Changing a two-helix minibinder against RecX

The site on RecX, a regulatory protein from Sporomusaceae, posed a mixed chemical problem. Leucine, valine and tyrosine lay beside lysines and an arginine, so a binder had to cover greasy surface without stranding the nearby charges.

Target sequence: MTSNSSTALHDAVKLLAGRSLSEKELLTKLRQKGWEEQEVSAALDKLRLRGYINDEALCRQLFTAYINSSKHGLKYILAKLKNRGLDISLIQNEIVDYDYQSEYERALIMAQRKFARQTEVAQDKIARFLLTKGFTNSTVVKVINEITGQV

Starting binder, 65 residues: MGEEEAAAYAKLNQDFKERLDRLLKENPGLSSGERSRLIREQPELKAKIIFEMIAEFDAKEAAAQ

This is the structural model for those sequences.
Amino acid sequence: MTSNSSTALHDAVKLLAGRSLSEKELLTKLRQKGWEEQEVSAALDKLRLRGYINDEALCRQLFTAYINSSKHGLKYILAKLKNRGLDISLIQNEIVDYDYQSEYERALIMAQRKFARQTEVAQDKIARFLLTKGFTNSTVVKVINEITGQV
Amino acid sequence: MGEEEAAAYAKLNQDFKERLDRLLKENPGLSSGERSRLIREQPELKAKIIFEMIAEFDAKEAAAQ
């Protein structure tokens, strides 16, 4: 008999078919559907064995994609990774090689373009703009100093 | 960059693509409508194929005992 009844594994596969999920995201969604903890655990074990969940790979892929987009700073990337349920230890492993000089250069170009038509720009406007893009505090201070001429 | 690019690599998607390519090659008699539906990748079809692959894996492991 083909199983027409839903199982935790079947629901988990349906969720993963829509997008790649972290283990925590999948656990949370299966709990919300009312699945028993032992059945949820068995489904996650099966999916991990098959390689259909892999938090280390997901963290690396997402980190790389955000870096390649060039539109945001490290704080934005970290927040997005945390919101995906990825462990802090995995996130810390990815930031070891983060290029803070490249972040500064990108932020400077973005701020110069944003405020190009202004003769005087309040420092708090520059800071707010850059912080919304998730640039680090060190980057924000450097860009403000460059744009406003401070040493 | 989109969210799907950020999470683009998953073994699930690769396994689905490989199985779909095999199905298309092994079933030259499929109607053009059936081929088009399979090629467009739908989440329900993807889930069905992956679940069947997991069942096949389980059956192979049980037989190997």

The binder's second helix ran across the site, with A47, I50, F51 and I54 against target residues including L9, V13 and Y52, and D58 paired with target K46. Its first helix also reached target Y52. All structures and binding changes here came from computation, not from experiment.

1. Q14R changed a first-helix residue with no steady target contact, and F57M replaced a second-helix ring resting on target R50. The design was predicted to bind tighter than the start and became the running best. R14 stayed clear and M57 kept the R50 contact, while binder A8 gained target Y52 and I53, and binder Y9 gained target G18. The first helix may have settled better, though neither change could be credited alone.

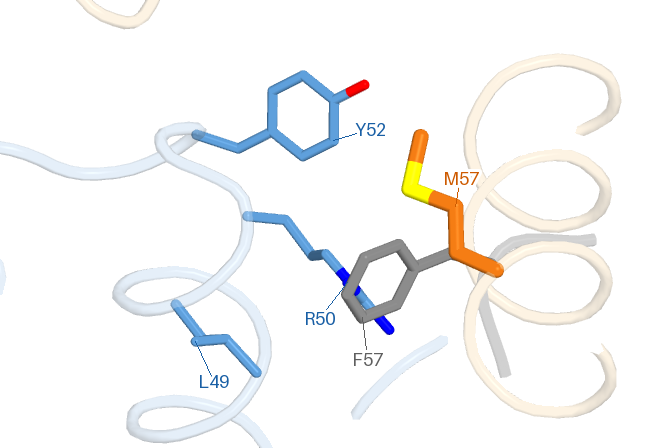
F57M beside target L49, R50 and Y52, with the old side chain gray, the new one orange and the target's residues blue. Dashes in these pictures mark polar contacts in a single prediction; the text goes by what most predictions agree on, which may be fewer bonds.

2. A6V and A8L enlarged two first-helix alanines, the former grazing target A57 and the latter lying against Y52 and I53. Versus the running best, predicted binding was weaker. V6 brushed target S20, L58 and Q61, and L8 exchanged its packing for a backbone hydrogen bond to target S20. The added bulk probably displaced the helix.

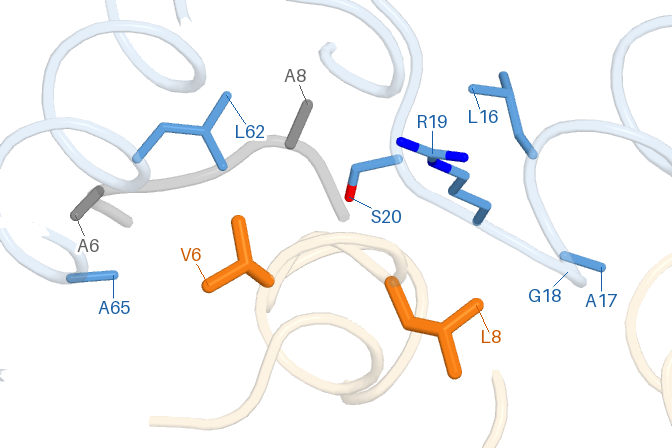
A8L and A6V near target L16 through S20, with the old binder laid onto the new pose.

3. A47R and F51W changed the second helix where alanine met target V13 and K14, and phenylalanine met L9, H10 and V13. Predicted affinity was severely compromised, and the binder could not be placed reliably. Arginine beside target K14 might have been repelled, or tryptophan might have been too large.

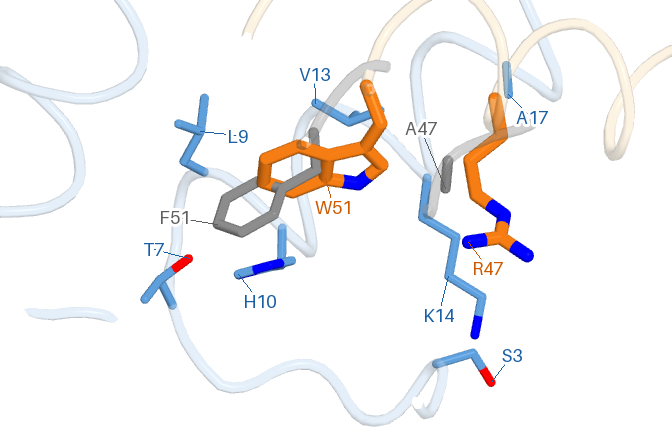
F51W and A47R with target L9, H10, V13 and K14.

4. K11M replaced a first-helix lysine lying on target G51 and Y52, and E61T removed a second-helix salt bridge to target R50. In the model, this design badly underperformed the running best. It had no dependable pose, so contacts could not explain the loss.

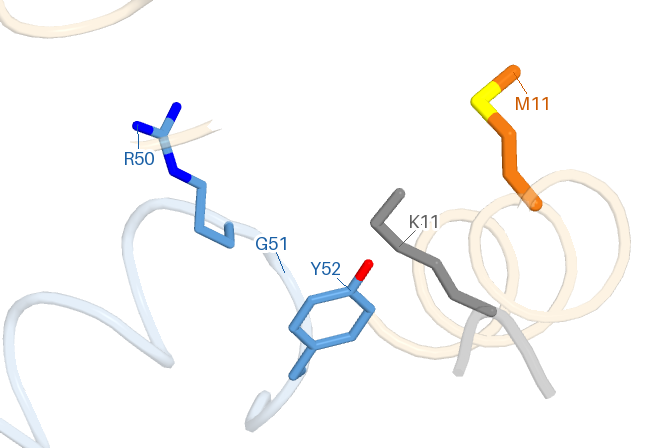
K11M near target R50, G51 and Y52, with the variant laid onto the earlier design's pose.

5. I50S shrank an isoleucine covering target V13 and Y52, and D58E lengthened the aspartate bridging target K46 and R50. The predicted consequence for complex formation was a large loss, with the binder's position uncertain. Serine would have left greasy surface uncovered, and glutamate might have misplaced the charge.

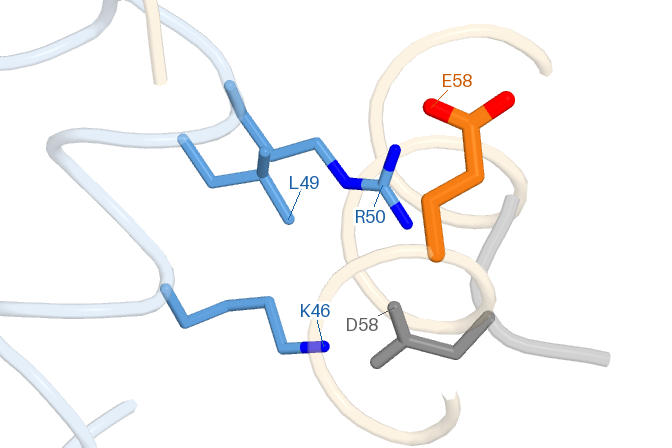
D58E near target K46, L49 and R50, with the variant laid onto the earlier design's pose.

6. A7S changed a first-helix alanine that skimmed target A57 and Q61, while D58N neutralized the same bridging aspartate. The binder was predicted to be far looser than the running best, and no convincing pose emerged. Asparagine kept the size but could form neither salt bridge, making it the likelier culprit.

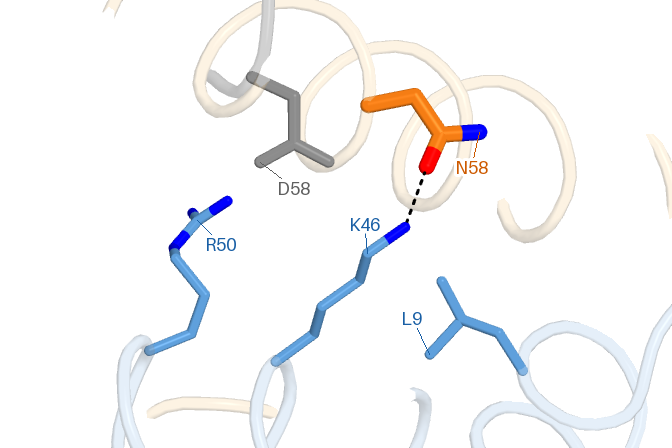
D58N with target L9, K46 and R50.

7. Y9F removed the hydroxyl from a tyrosine against target G18, R19 and S20, and K11Q replaced the lysine on target G51 and Y52. Computed binding was much weaker, with no trustworthy placement. Both designs that changed K11 had now lost their pose, hinting that it mattered in this arrangement, though each carried another change.

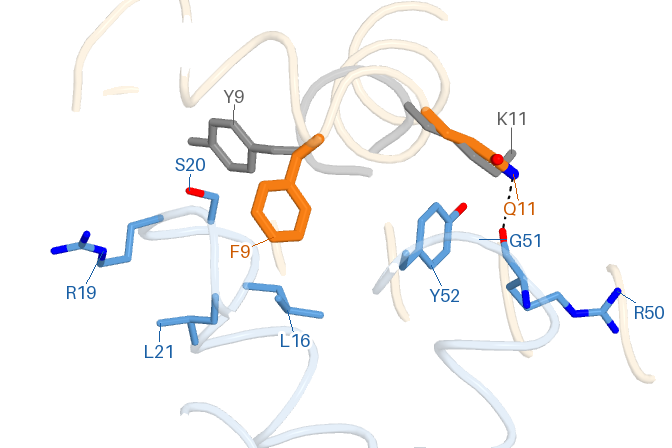
Y9F and K11Q with target R19, S20, G51 and Y52.

8. E3Q neutralized a first-helix residue with no lasting contact, and P43R replaced a second-helix proline that just reached target A17. Predicted affinity was greatly improved, and this became the running best. R43 lay against target G18, and the pose shifted. Binder A8 and Y9 gave up the contacts gained in design 1, while binder E5 formed a salt bridge to target R50 and a hydrogen bond to Y52. Removing proline may have let the helix reseat, although E3Q could also have contributed.

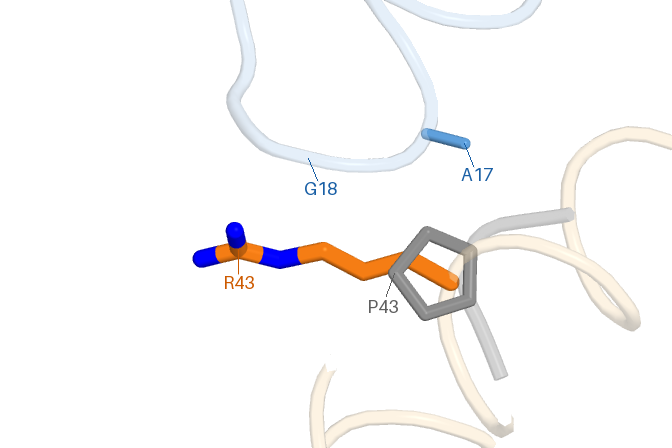
P43R beside target A17 and G18.

9. R40F changed a second-helix residue clear of the target, and I54Y replaced an isoleucine that touched target Y52 and made a backbone hydrogen bond to R50. The design's modelled binding underperformed the running best. Y54 kept both contacts and added packing on target L9, K46 and R50, and binder E44 paired with target K14. However, the D58 bridge to target K46, the E61 bridge to R50 and the F51 contact with L9 disappeared. The ring probably crowded its neighbours.

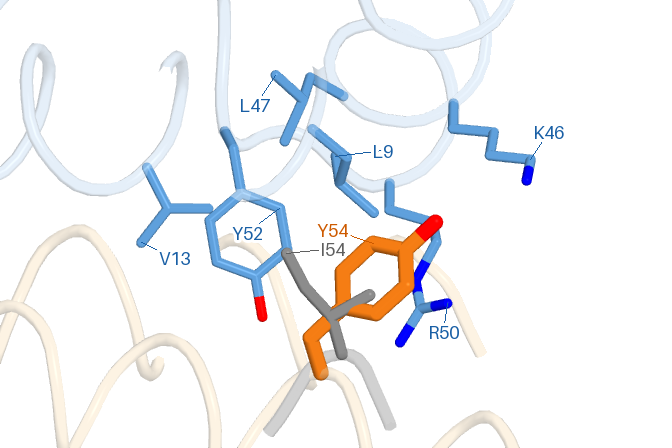
I54Y among target L9, K46, R50 and Y52.

10. A7V and E18Q changed two first-helix residues that had no regular contact in the new pose. The computed effect on complex formation was essentially nil, and the running best stayed. Neither new side chain engaged the target. Binder F51 lost target L9, suggesting that this particular contact was dispensable.

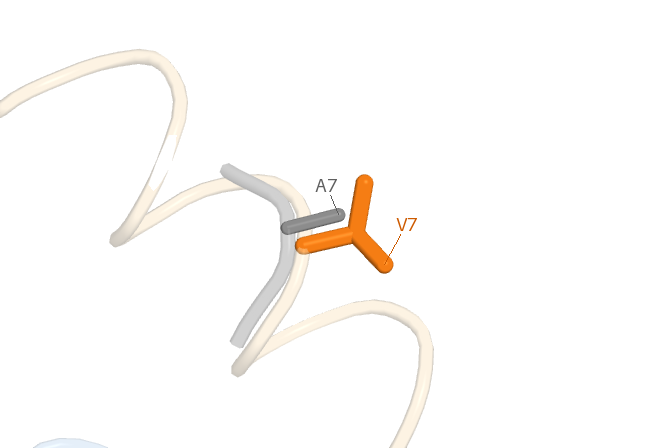
A7V, with no target residue close enough to be drawn.

11. E41D shortened a second-helix residue away from the target, and D58W replaced the aspartate between target K46 and R50. The binder was expected to be far looser than the running best. D41 stayed clear, while W58 leaned on target L9 and K46 with both salt bridges gone. Hydrophobic contact apparently could not replace charge pairing here.

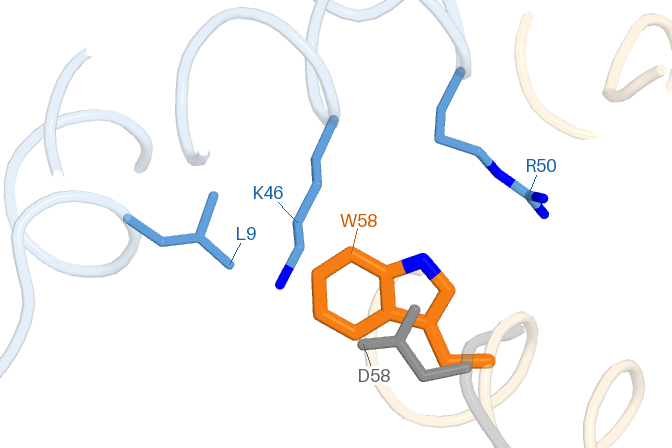
D58W with target L9, K46 and R50.

12. E44A trimmed a second-helix glutamate without steady contacts, and I50Y replaced the isoleucine on target V13, A17 and Y52. Against the running best, predicted binding was much weaker. Y50 kept V13 and A17 but lost Y52. New hydrogen bonds from binder Y9 and K46 to the target backbone did not compensate. The long ring probably fitted this patch less well than a compact, branched chain.

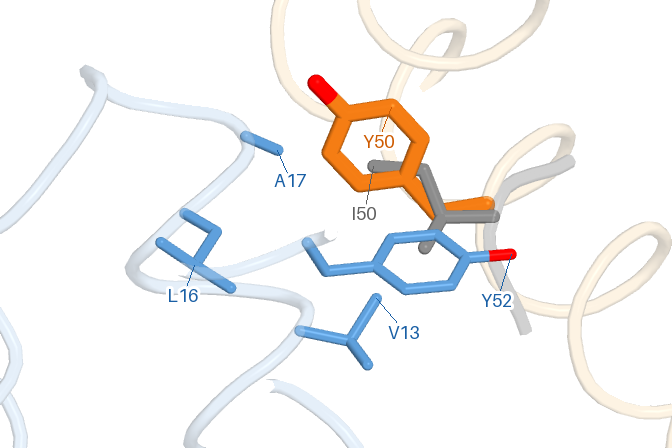
I50Y with target V13, L16, A17 and Y52.

13. R37M changed a second-helix residue outside the interface, and D58Q again replaced the aspartate bridging target K46 and R50. Predicted affinity was compromised. Q58 only grazed its two partners, and binder I54 lost its backbone hydrogen bond to target R50. A neutral amide seemed unable to hold these positive groups.

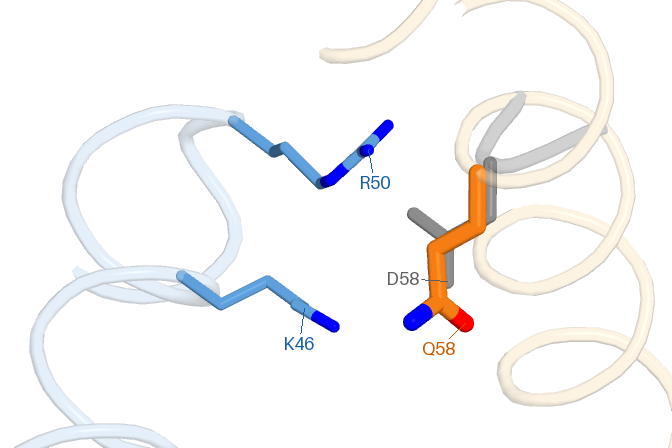
D58Q beside target K46 and R50.

14. R43S shortened the arginine on target G18, and E44Q neutralized its noncontacting neighbour. Modelled binding paralleled the running best, which was retained. S43 only brushed target A17 and G18, and Q44 stayed clear. The gain in design 8 therefore probably owed little to the arginine side chain itself.

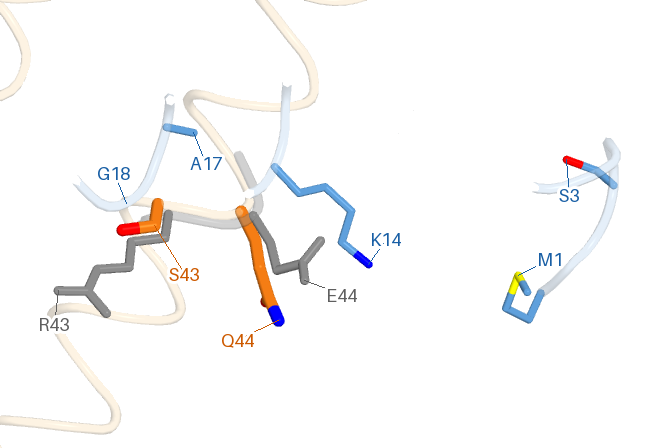
R43S and E44Q near target K14, A17 and G18.

15. E5Y replaced the glutamate bonded to target R50 and Y52, and Y9R replaced a tyrosine now resting on target Y52. The predicted result for complex formation was a loss. Y5 made no stable contact, whereas R9 packed on target G51 and Y52 and hydrogen-bonded to the backbone of R50 and G51. Binder M53 left target Y52, and I54 traded its backbone bond for more packing. Losing an acid and adding a base near target R50 probably outweighed the new contacts.

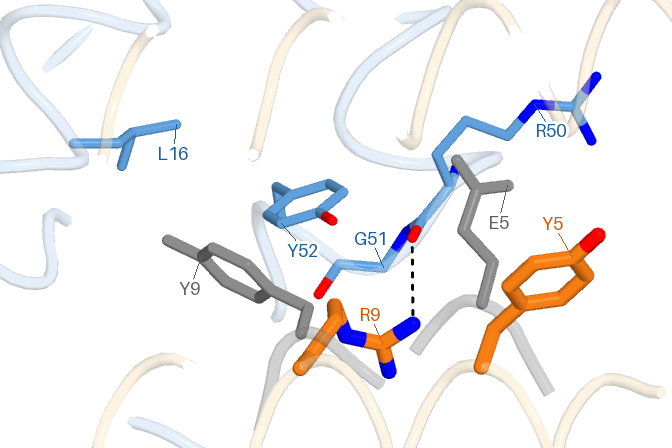
Y9R and E5Y with target R50, G51 and Y52.

16. E44Q returned alongside E61K, which reversed the charge of a glutamate paired with target R50. The binder was predicted to be on par with the running best and did not replace it. Q44 remained clear, and K61 put a like charge near R50 at no evident cost. This bridge, near the helix end, was perhaps too exposed to matter much.

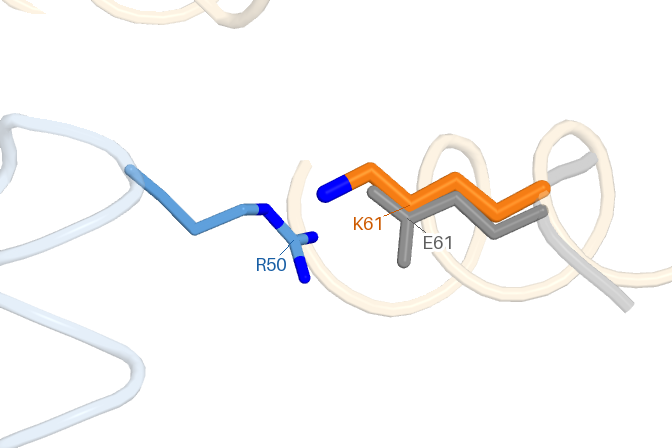
E61K beside target R50.

17. E41N changed a residue off the interface, and I54Q made the isoleucine against target Y52 polar. Computed binding was far weaker than for the running best. Q54 still touched Y52 and hydrogen-bonded to target R50, but binder E5 lost its salt bridge to R50 and its hold on Y52. The amide may have disrupted that network while covering the ring less well.

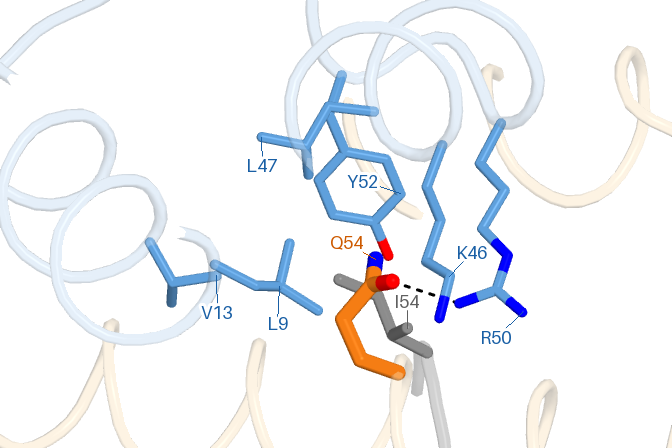
I54Q among target L9, R50 and Y52.

18. I50F and I54F replaced both central isoleucines, the first on target V13, A17 and Y52, the second at R50 and Y52. Predicted affinity was heavily compromised, and no reliable pose remained. As with the earlier tyrosines, the rings were probably too bulky.

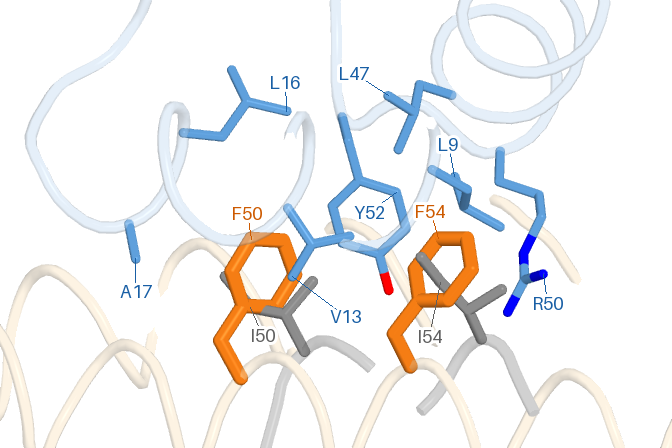
I54F and I50F with target L9, V13, A17 and Y52.

The overall best was design 8, carrying E3Q, Q14R, P43R and F57M. It had a confidently modelled interface and was predicted to bind far better than the start.

Final sequence: MGQEEAAAYAKLNRDFKERLDRLLKENPGLSSGERSRLIREQRELKAKIIFEMIAEMDAKEAAAQ

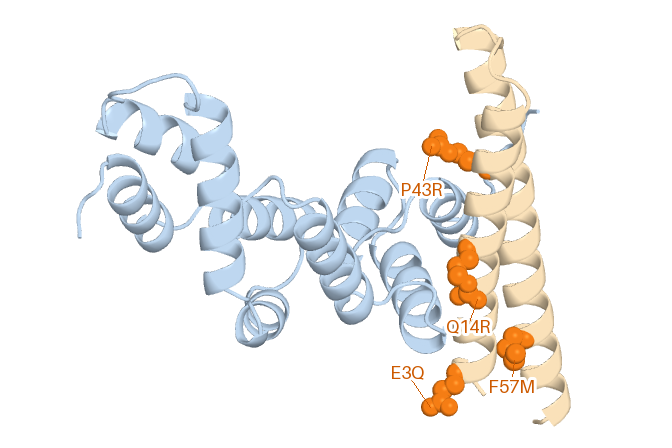
The whole final complex, with the target pale blue, the binder pale orange and side chains that differ from the start as orange spheres.

The predictions favored a compact hydrophobic centre with well-placed acids beside it. Binder I50 covered target V13, A17 and Y52, I54 also met Y52, and F51 lay on L9, H10 and V13. Aspartate at binder position 58 bridged target K46 and R50, while glutamate at position 5 tied R50 to Y52. Binder position 43 accepted arginine or serine, and the charge at 61 seemed optional.

The changes to avoid were aromatic or polar replacements at binder positions 50 and 54, any of the tested substitutes for D58, and probably the loss of E5 or extra bulk at 47 and 51. Because changes came in pairs, these preferences were inferences, firmest at 50, 54 and 58, where several different replacements all accompanied weaker predicted binding.